The target is the autoproteolytic subunit of the translesion, error-prone DNA polymerase V from Sphingobacteriales, possibly just one domain of it.

Target sequence: MKEITLYKRGTAHTLIPLYAEAIHAGFESPAADYEEARIDLNDYVSKYPAATFFARVTGECMTGSGIYPNDLLVVDKSLTPQQGDIVVGIIDNEFILRSYFKQGNKEYLMPDNNYFKPIERSEVSHFEIWGVVPHSVLDQRRRNGARINRFEQALRR

The starting design is a 66-residue minibinder: MILTTEDLEKMTVERLEDLIDRAQERIQITMDRIDDGIDIEENEKKLVYYVLSKMLLTEILEKKLQ

A model of the two together, with the target as the first chain:
């Protein structure tokens, strides 16, 4: 099943060129609010390399790491995977979200959810680390319903 | 109006939280429009702006709460 949706159009190459194009065009929200302030991101955006992309999470394979469906991932193709990194892999032409784990001579793409199986490099025809995920952007308010349910159950006990 | 990082650092925690919430609302709307095929190129530019805005605001808020 699909675990992420990668935003390739317009963001497939770099953040800096796409951001600069938006600023040059004088971009505003279509429903521009009279008091909505624009934030100057010029210095901040330089921290992110040209190979940065966004991906929308659609699966549940990394919920143990706090990554849930509808979260947005920042994916950096310029980073070399390190032990434990969350990565976007390509397995048999499918983008997959996992943690990179090397043990002995074996390489794994590990889920952080017991309902999902690890993928070992030798088990697949094509095993590629496409990019490293150094950041995720959470929508905390979208989690309110589940959070409230847990609170109600805790108070019953 | 254009807010610099210095302007943001002077804001209250409450104001920063409000801006973060608004940025998240824009992110969600933008992602939904892209997924629905609506003004894809324009909304991809918006997505970059709103995501980076939220990330910067969050960093500034976290520093103020230390």
């Amino acid at each position: 099943m699909k675990e992420i949706t990668l935003y390739k159009r317009g963001t497939a190459h770099t953040l800096i060129p796409l951001y600069a194009e938006a600023i040059h065009a004088g971009f505003e929200s279509p429903a521009a609010d009279y008091e909505e302030a624009r934030i100057d991101l010029n210095d901040y955006v330089s921290k992110y390399p040209a190979a940065t992309f966004f991906a929308r999470v659609t699966g549940e394979c990394m919920t143990g790491s706090g990554i849930y469906p509808n979260d947005l991932l920042v994916v950096d193709k310029s980073l070399t995977p390190q032990q434990g990194d969350i990565v976007v892999g390509i397995i048999d032409n499918e983008f997959i979200l996992r943690s990179y784990f090397k043990q002995g001579n074996k390489e794994y793409l590990m889920p952080d959810n017991n309902y999902f199986k690890p993928i070992e490099r030798s088990e697949v025809s094509h095993f590629e680390i496409w990019g490293v995920v150094p950041h995720s952007v959470l929508d905390q308010r979208r989690r309110n319903g589940a959070r409230i349910n847990r609170f109600e159950q805790a108070l019953r006990r | 109006m254009i807010l610099t990082t210095e302007d943001l650092e002077k804001m209250t925690v409450e104001r920063l939280e409000d801006l973060i919430d608004r940025a998240q609302e824009r992110i969600q709307i933008t992602m939904d429009r892209i997924d629905d095929g609506i003004d894809i190129e324009e909304n991809e530019k918006k997505l970059v702006y709103y995501v980076l805005s939220k990330m910067l605001l969050t960093e500034i808020l976290e520093k103020k709460l230390q």

The site combines a hydrophobic surface around target L41, Y44, F54 and L72, an exposed strand at R38, and polar residues including R56, N70 and D139. The binder meets it with a short strand and its second and third helices. All structures and binding verdicts here are computed, and none has been tested experimentally.

## Variant 1: D21Q, Q28D

In the binder's second helix, D21 has no steady contact, while Q28 hydrogen-bonds to target N70. By the model, the variant is less likely to bind than the start, which remains the current lead. No reliable pose emerges. The shorter aspartate may fail to reach N70, though the two replacements cannot be separated.

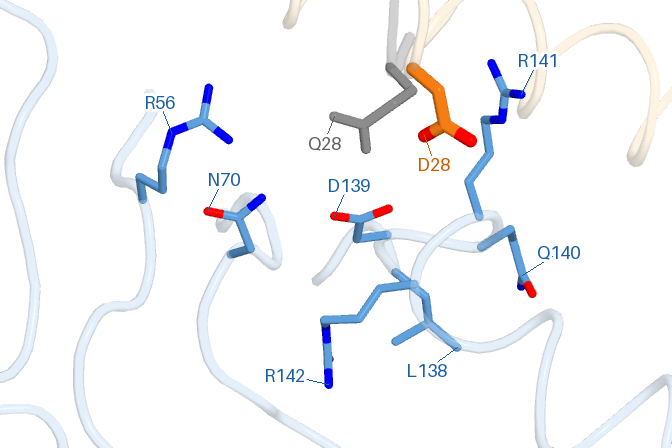
Q28D near target R56, N70 and R142, with the old side chain gray, the new one orange and target residues blue. Dashes in these pictures mark polar contacts in a single prediction; the text counts only contacts that most of the models share.

## Variant 2: S53D, M55F, E59I

In the binder's third helix, S53 grazes target I39 and L41, and M55 lies against Y44, Y48, V74, H135 and V137. Binder E59 hydrogen-bonds to target Y44 and pairs with K47. The model finds binding far less likely and cannot place the variant confidently. A charge beside hydrophobic residues, a rigid ring replacing flexible methionine, and lost polar bonds could each contribute.

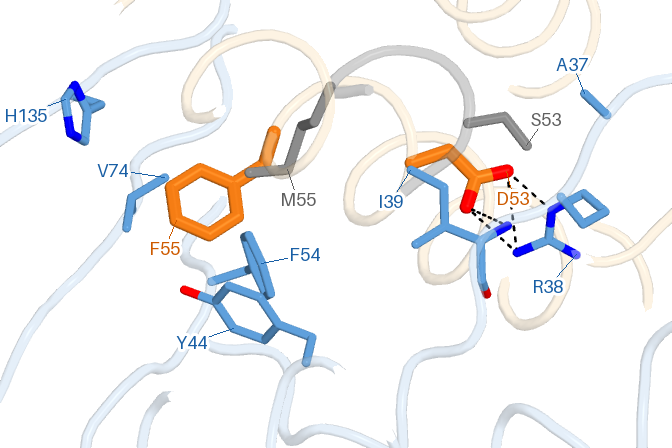
M55F and S53D with target I39, Y44, F54, V74 and H135.

## Variant 3: M31D, E59L

Binder M31 rests on target Y7 and R56, and E59 engages target Y44 and K47. Predicted binding becomes much less likely, with no dependable pose. Aspartate probably covers the tyrosine poorly, and leucine cannot reproduce glutamate's polar bonds.

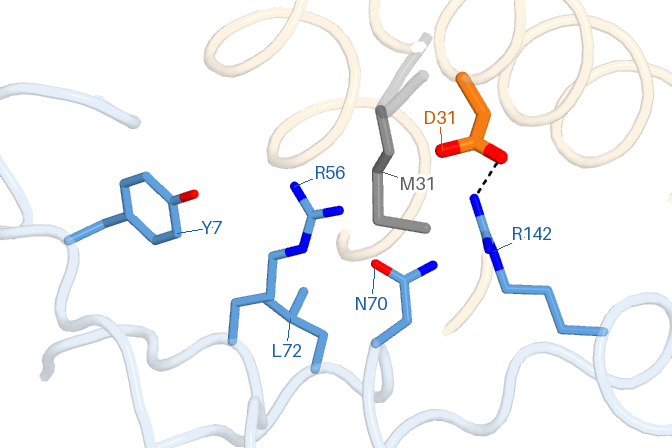
M31D among target Y7, R56, N70 and L72.

## Variant 4: M1Q, L52D

Binder M1 pairs its backbone with target R38, while L52 sits against target L41 and Y48. This variant is far less likely to bind, by the model, and its placement is uncertain. Glutamine retains the same backbone, so the likelier cause is burying aspartate's charge in a hydrophobic patch.

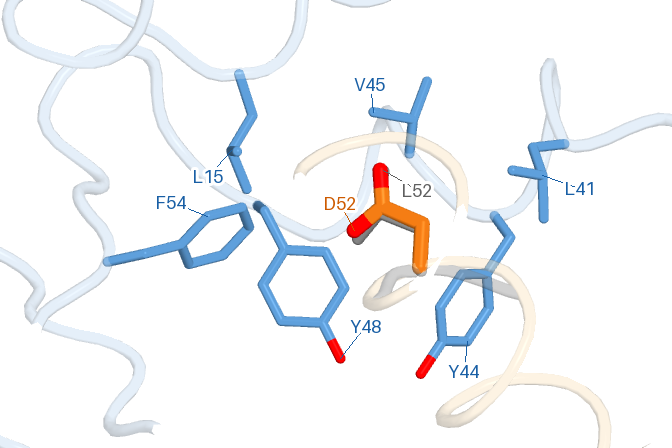
L52D, overlaid on the earlier pose, with target L41, Y44, V45 and Y48.

## Variant 5: I2L, L8M

I2, in the binder's strand, touches target D40, and L8, in its first helix, brushes target I39. The modelled likelihood of binding is essentially unchanged, so the start stays. L2 adds contact with target R38 and M8 settles against I39, but these conservative replacements apparently add little.

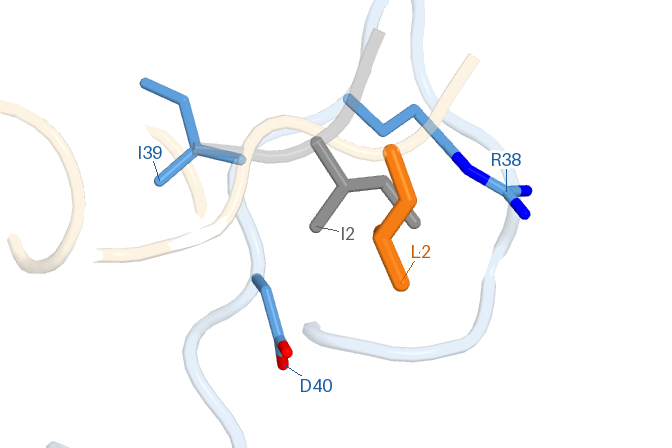
I2L beside target R38, I39 and D40.

## Variant 6: K46R, L56F, E59Q

Along the binder's third helix, K46 touches target F27, L56 touches Y44, and E59 bonds to Y44 and K47. The model rates the variant less likely to bind and gives no trustworthy pose. Glutamine cannot form the salt bridge, although either larger side chain might also interfere.

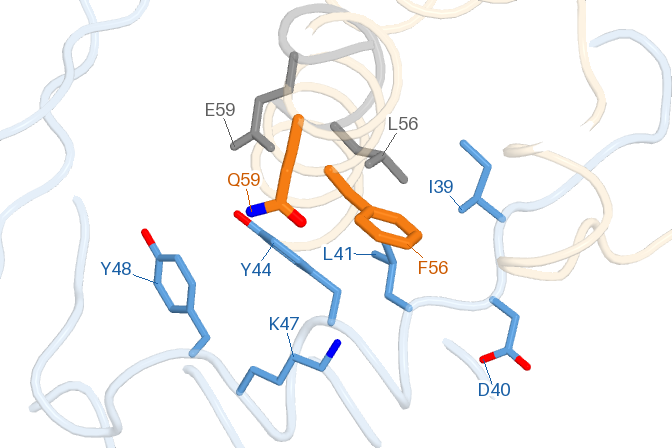
L56F and E59Q near target L41, Y44, K47 and Y48.

## Variant 7: E44F, L56F

Binder E44 only skims target K8, and binder L56 leans on target Y44. Binding is again less likely in the model. Binder F44 reaches target Y7 and L18, and F56 adds I39 and L41. However, binder Q28 loses target N70, and K54 loses V137 and the L138 backbone, suggesting that the added bulk unsettles contacts elsewhere.

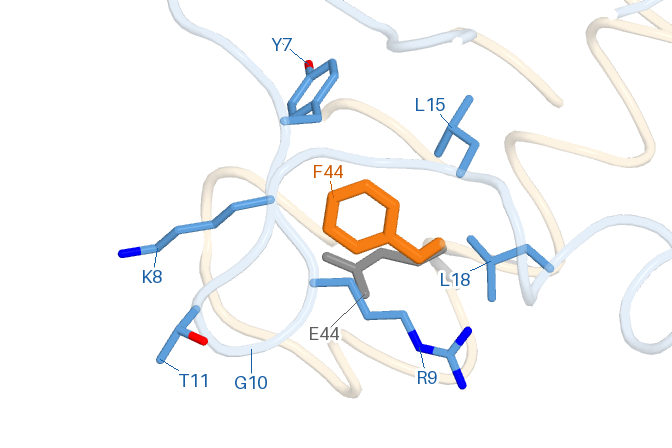
E44F near target Y7, K8 and L18.

## Variant 8: L3F, D35K

Binder L3 makes backbone hydrogen bonds with target R38 and D40, and D35, in the second helix, forms a salt bridge with target R56. The predicted chance of binding falls, and the pose is unresolved. Lysine would face a like charge at R56, though the phenylalanine could also disturb strand pairing.

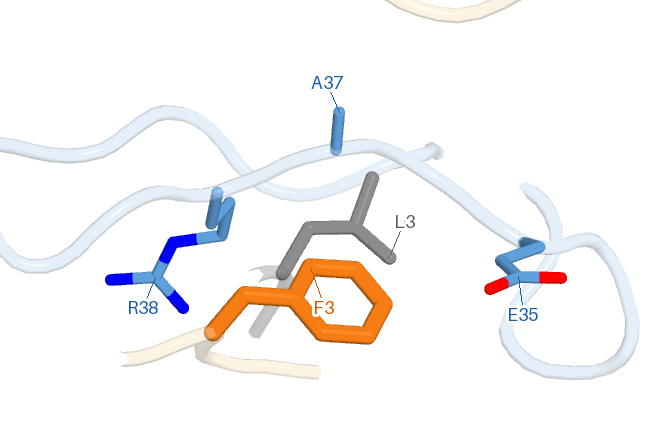
L3F beside target E35, A37 and R38.

## Variant 9: E25V, V51A, L52W

Binder E25 lightly touches target R141, V51 contacts F54 and L72, and L52 contacts L41 and Y48. By the model, this variant is more likely to bind, and it becomes the current lead with all three replacements.

The pose shifts. Binder W52 spreads across target R9, L41, Y44, V45, Y48, T52 and F54 and hydrogen-bonds to the R9 backbone. Binder A51 keeps target F54, V25 has no steady partner, and K45 loses its salt bridge with target E21. The broad indole plausibly fills the hydrophobic patch better, perhaps with alanine making room, but no replacement is tested alone.

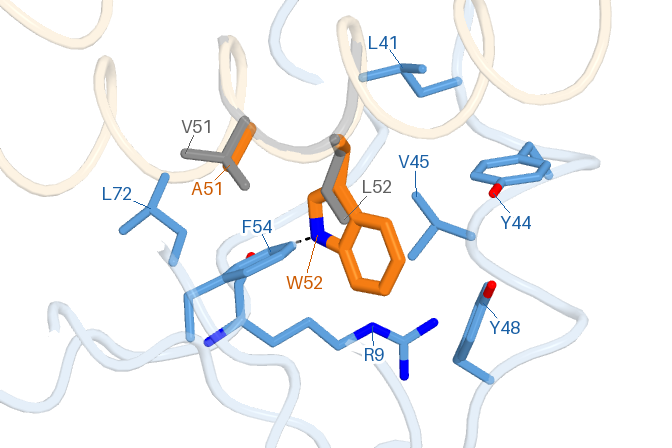
L52W and V51A with target R9, L41, Y48 and F54, the old binder overlaid on the new pose.

## Variant 10: K45A, K54Y

Binder K45 now just brushes target I16, while K54 lies on target V137 and hydrogen-bonds to the L138 backbone. The variant is about as likely to bind as the current lead, by the model, and is not kept. Binder A45 remains marginal and Y54 preserves both interactions, which may explain the tie.

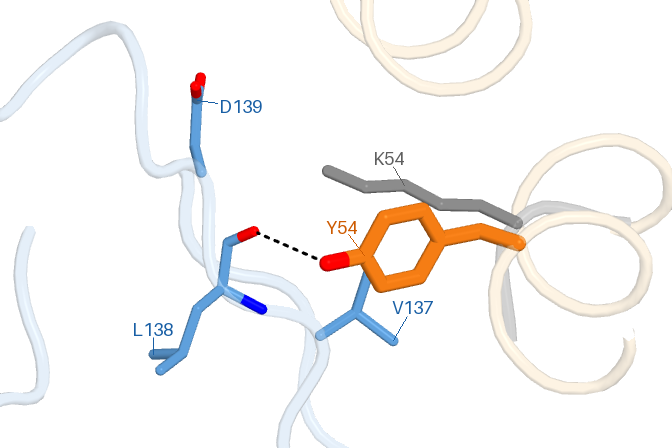
K54Y alongside target V137, L138 and D139.

## Variant 11: R26F, I27P, L57F

Binder R26 forms a salt bridge with target E21, I27 touches L72, and L57 touches I39. The model judges binding far less likely and finds no convincing pose. Proline within the second helix is a natural suspect because it interrupts backbone hydrogen bonding, though either new ring could also crowd the interface.

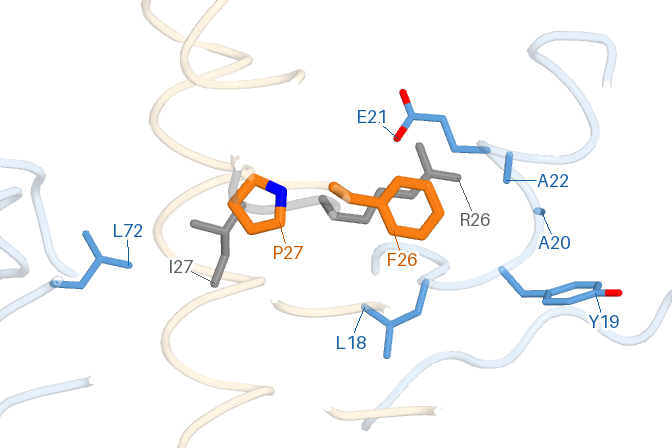
R26F and I27P, overlaid on the earlier pose, near target Y19, E21 and L72.

## Variant 12: Q24E, L47F, W52L

Binder Q24 hydrogen-bonds to target D139, L47 contacts Y7 and L72, and W52 fills the patch around L41. The predicted likelihood of binding holds roughly level, and the current lead stays. In a shifted pose, binder E24 pairs with target R56 despite nearby D139, and F47 contacts I16, F54 and L72. Binder L52 retains much of the patch but loses target R9. Tryptophan therefore seems dispensable here, possibly because the other replacements compensate.

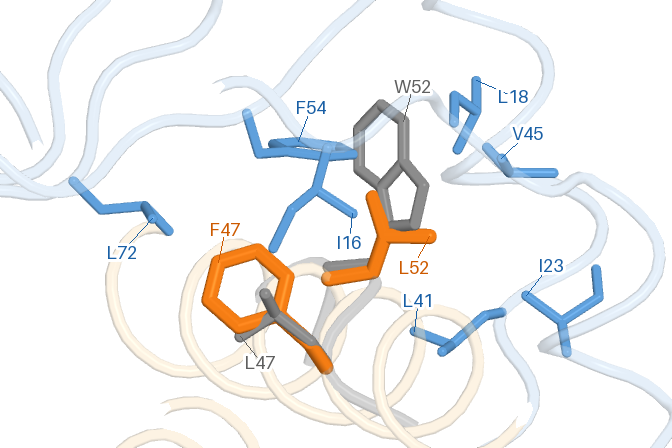
W52L and L47F with target I16, L41, F54 and L72, the old binder overlaid on the new pose.

## Variant 13: V13P, K54Y

V13, in the binder's second helix, has no steady target contact, while K54 holds target V137 and the L138 backbone. Binding is less likely, by the model. Binder P13 also stays clear of the target, and Y54 keeps V137 but loses the hydrogen bond. Since tyrosine is tolerated in variant 10, proline may be altering how the helix sits.

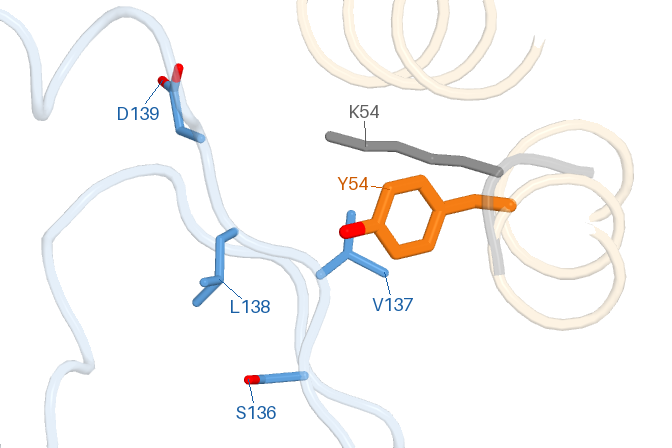
K54Y with target S136, V137, L138 and D139.

## Variant 14: L3M, Q28E, L57I

Binder L3 pairs with the backbone of target R38 and D40, Q28 hydrogen-bonds to N70 and R142, and L57 rests on I39. The model makes this variant much less likely to bind and leaves its pose uncertain. Glutamate loses a hydrogen-bond donor, and β-branched isoleucine suits helices less well than leucine, but the cause remains unclear.

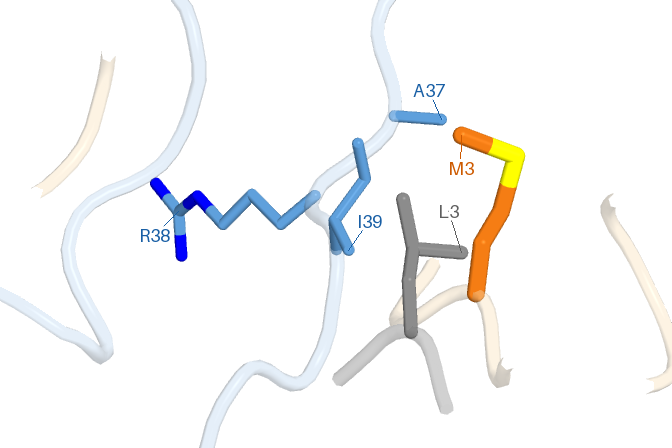
L3M beside target A37, R38 and I39.

## Variant 15: M1R, L3Q, Q28I

Binder M1 and L3 pair with the target backbone at E36, R38 and D40, and Q28 bonds to N70 and R142. In the model, binding becomes less likely. The pose moves: binder Q3 keeps its backbone bonds, but R1 only grazes target R38 and I28 has no steady contact. Shorter strand pairing and the missing glutamine bonds could both matter.

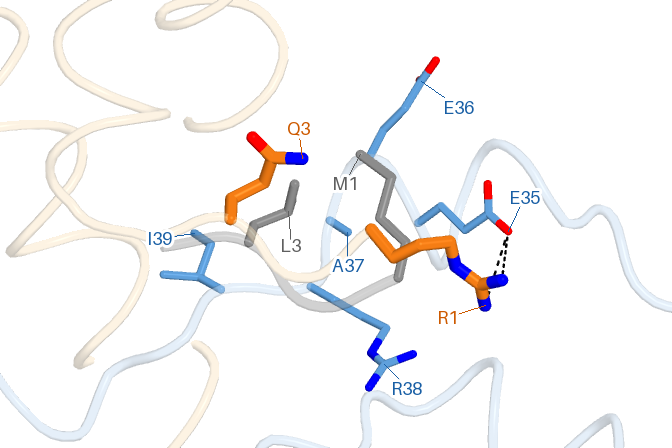
L3Q and M1R along target E36, A37, R38 and I39.

## Variant 16: Q24A, K54Y

Binder Q24 and K54 hydrogen-bond to neighboring target residues, D139 and L138 respectively. The variant is less likely to bind, according to the model. Binder A24 loses contact, Y54 keeps only its packing on target V137, and M55 slips off V137. In variant 10, Q24 bonds to the L138 backbone, so tyrosine may be acceptable only while this loop stays well anchored.

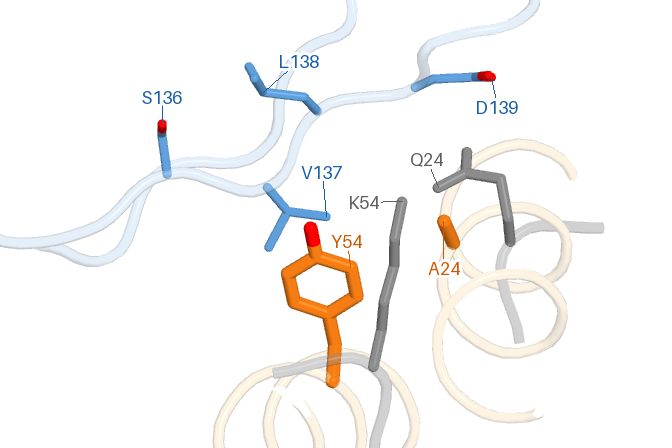
K54Y and Q24A near target V137, L138 and D139.

## Variant 17: V25I, A51V, W52L

Binder V25 has no steady contact, A51 touches target F54, and W52 spans the hydrophobic patch. The modelled chance of binding drops. Binder I25 stays unengaged, V51 regains target L72, and L52 reaches only L41, Y44 and Y48. This supports alanine and tryptophan as a useful pair, although variant 12 shows that leucine can serve in other surroundings.

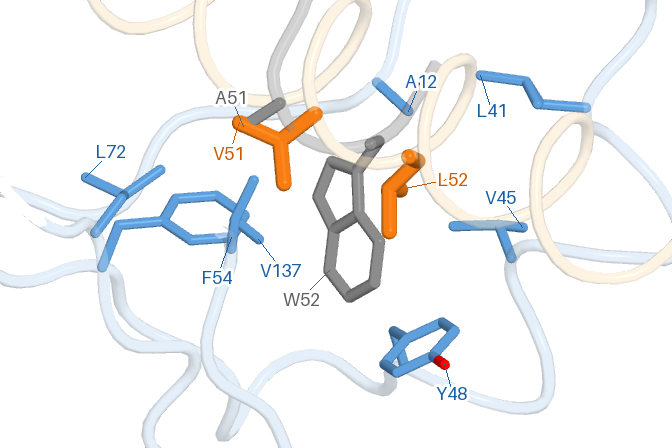
W52L and A51V with target L41, Y48, F54 and L72.

## Variant 18: R22V, R26G

In the binder's second helix, R22 rests on target Y19 and R26 pairs with target E21. The model finds this variant far more likely to bind, and both replacements enter the current lead.

Binder V22 contacts target L18 and Y19, while G26 scarcely meets E21. Binder L19 gains target L18, and M1 gains D33 and A37. Removing two long, charged side chains plausibly lets the helix settle against this largely hydrophobic stretch, outweighing the lost salt bridge. Their separate contributions are unknown.

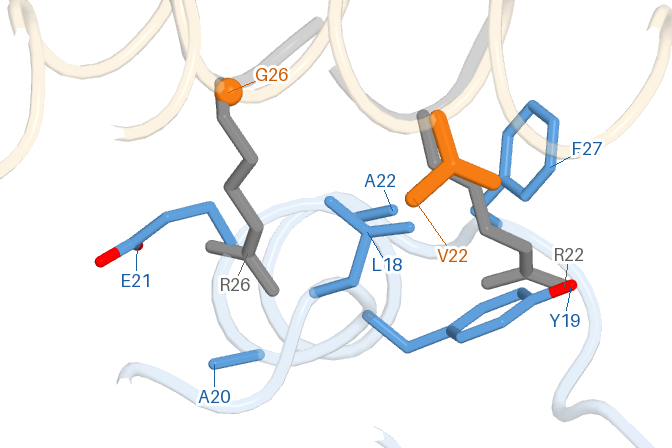
R22V and R26G against target L18, Y19, E21 and F27.

## Variant 19: Q24D, V25K, I29E

Binder Q24 bonds to target D139, V25 now lies against A22 and F27, and I29 touches E21. By the model, binding is less likely, so the current lead stands. Binder D24 sits close to target D139, K25 retains only F27, and E29 barely reaches E21. Charge repulsion and reduced packing are probable causes; unlike E24 in variant 12, D24 finds no compensating salt bridge.

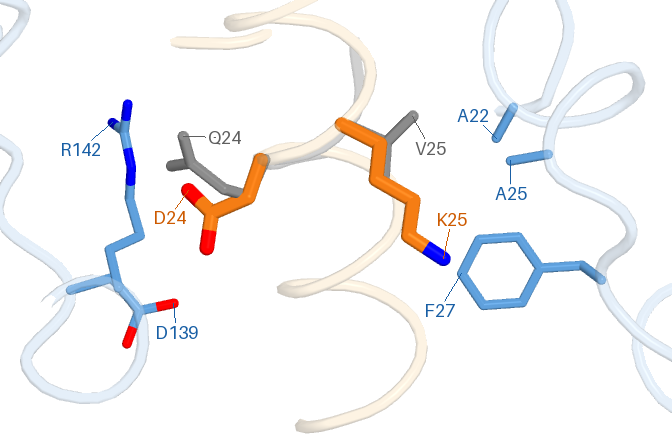
V25K and Q24D near target A22, F27 and D139.

## The resulting design

The best design overall is variant 18, carrying R22V, E25V, R26G, V51A and L52W. It has a confidently predicted interface and, by the model, is far more likely to bind than the start.

Final sequence: MILTTEDLEKMTVERLEDLIDVAQVGIQITMDRIDDGIDIEENEKKLVYYAWSKMLLTEILEKKLQ

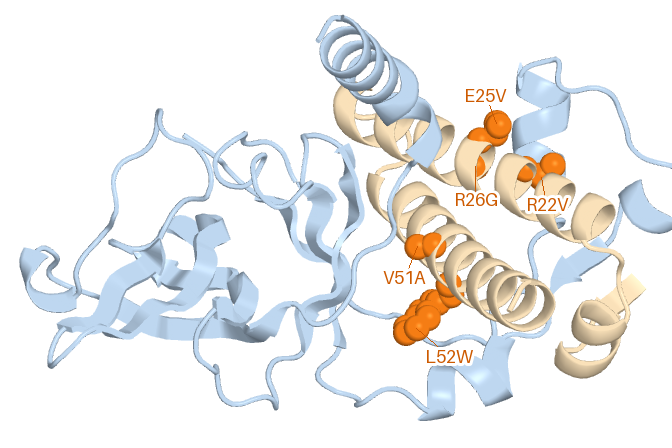
The final complex, with the target pale blue, the binder pale orange and side chains that differ from the start as orange spheres.

## What the target wants

The predictions favor a hydrophobic third helix over target L41, Y44, Y48 and F54, with a large side chain at binder position 52, preferably tryptophan beside a small A51. Binder M55, L56 and L57 extend this surface. Facing target L18, Y19, A22 and F27, they favor compact residues on the second helix: V22, V25 and G26. Binder M1 and L3 pair with the target backbone from E36 to D40.

Around this core, the predictions favor keeping polar partners: binder Q24 with target D139, Q28 with R142, D35 with R56, K54 with the L138 backbone, and E59 with Y44. Every variant altering binder position 3, 28 or 59 fares worse, though always with other replacements present.

They disfavor charges in hydrophobic patches, uncompensated like charges, proline in the second helix, and phenylalanine at binder positions 55 to 57. Because replacements come in groups, these preferences are inferences, and added contacts alone do not ensure better predicted binding.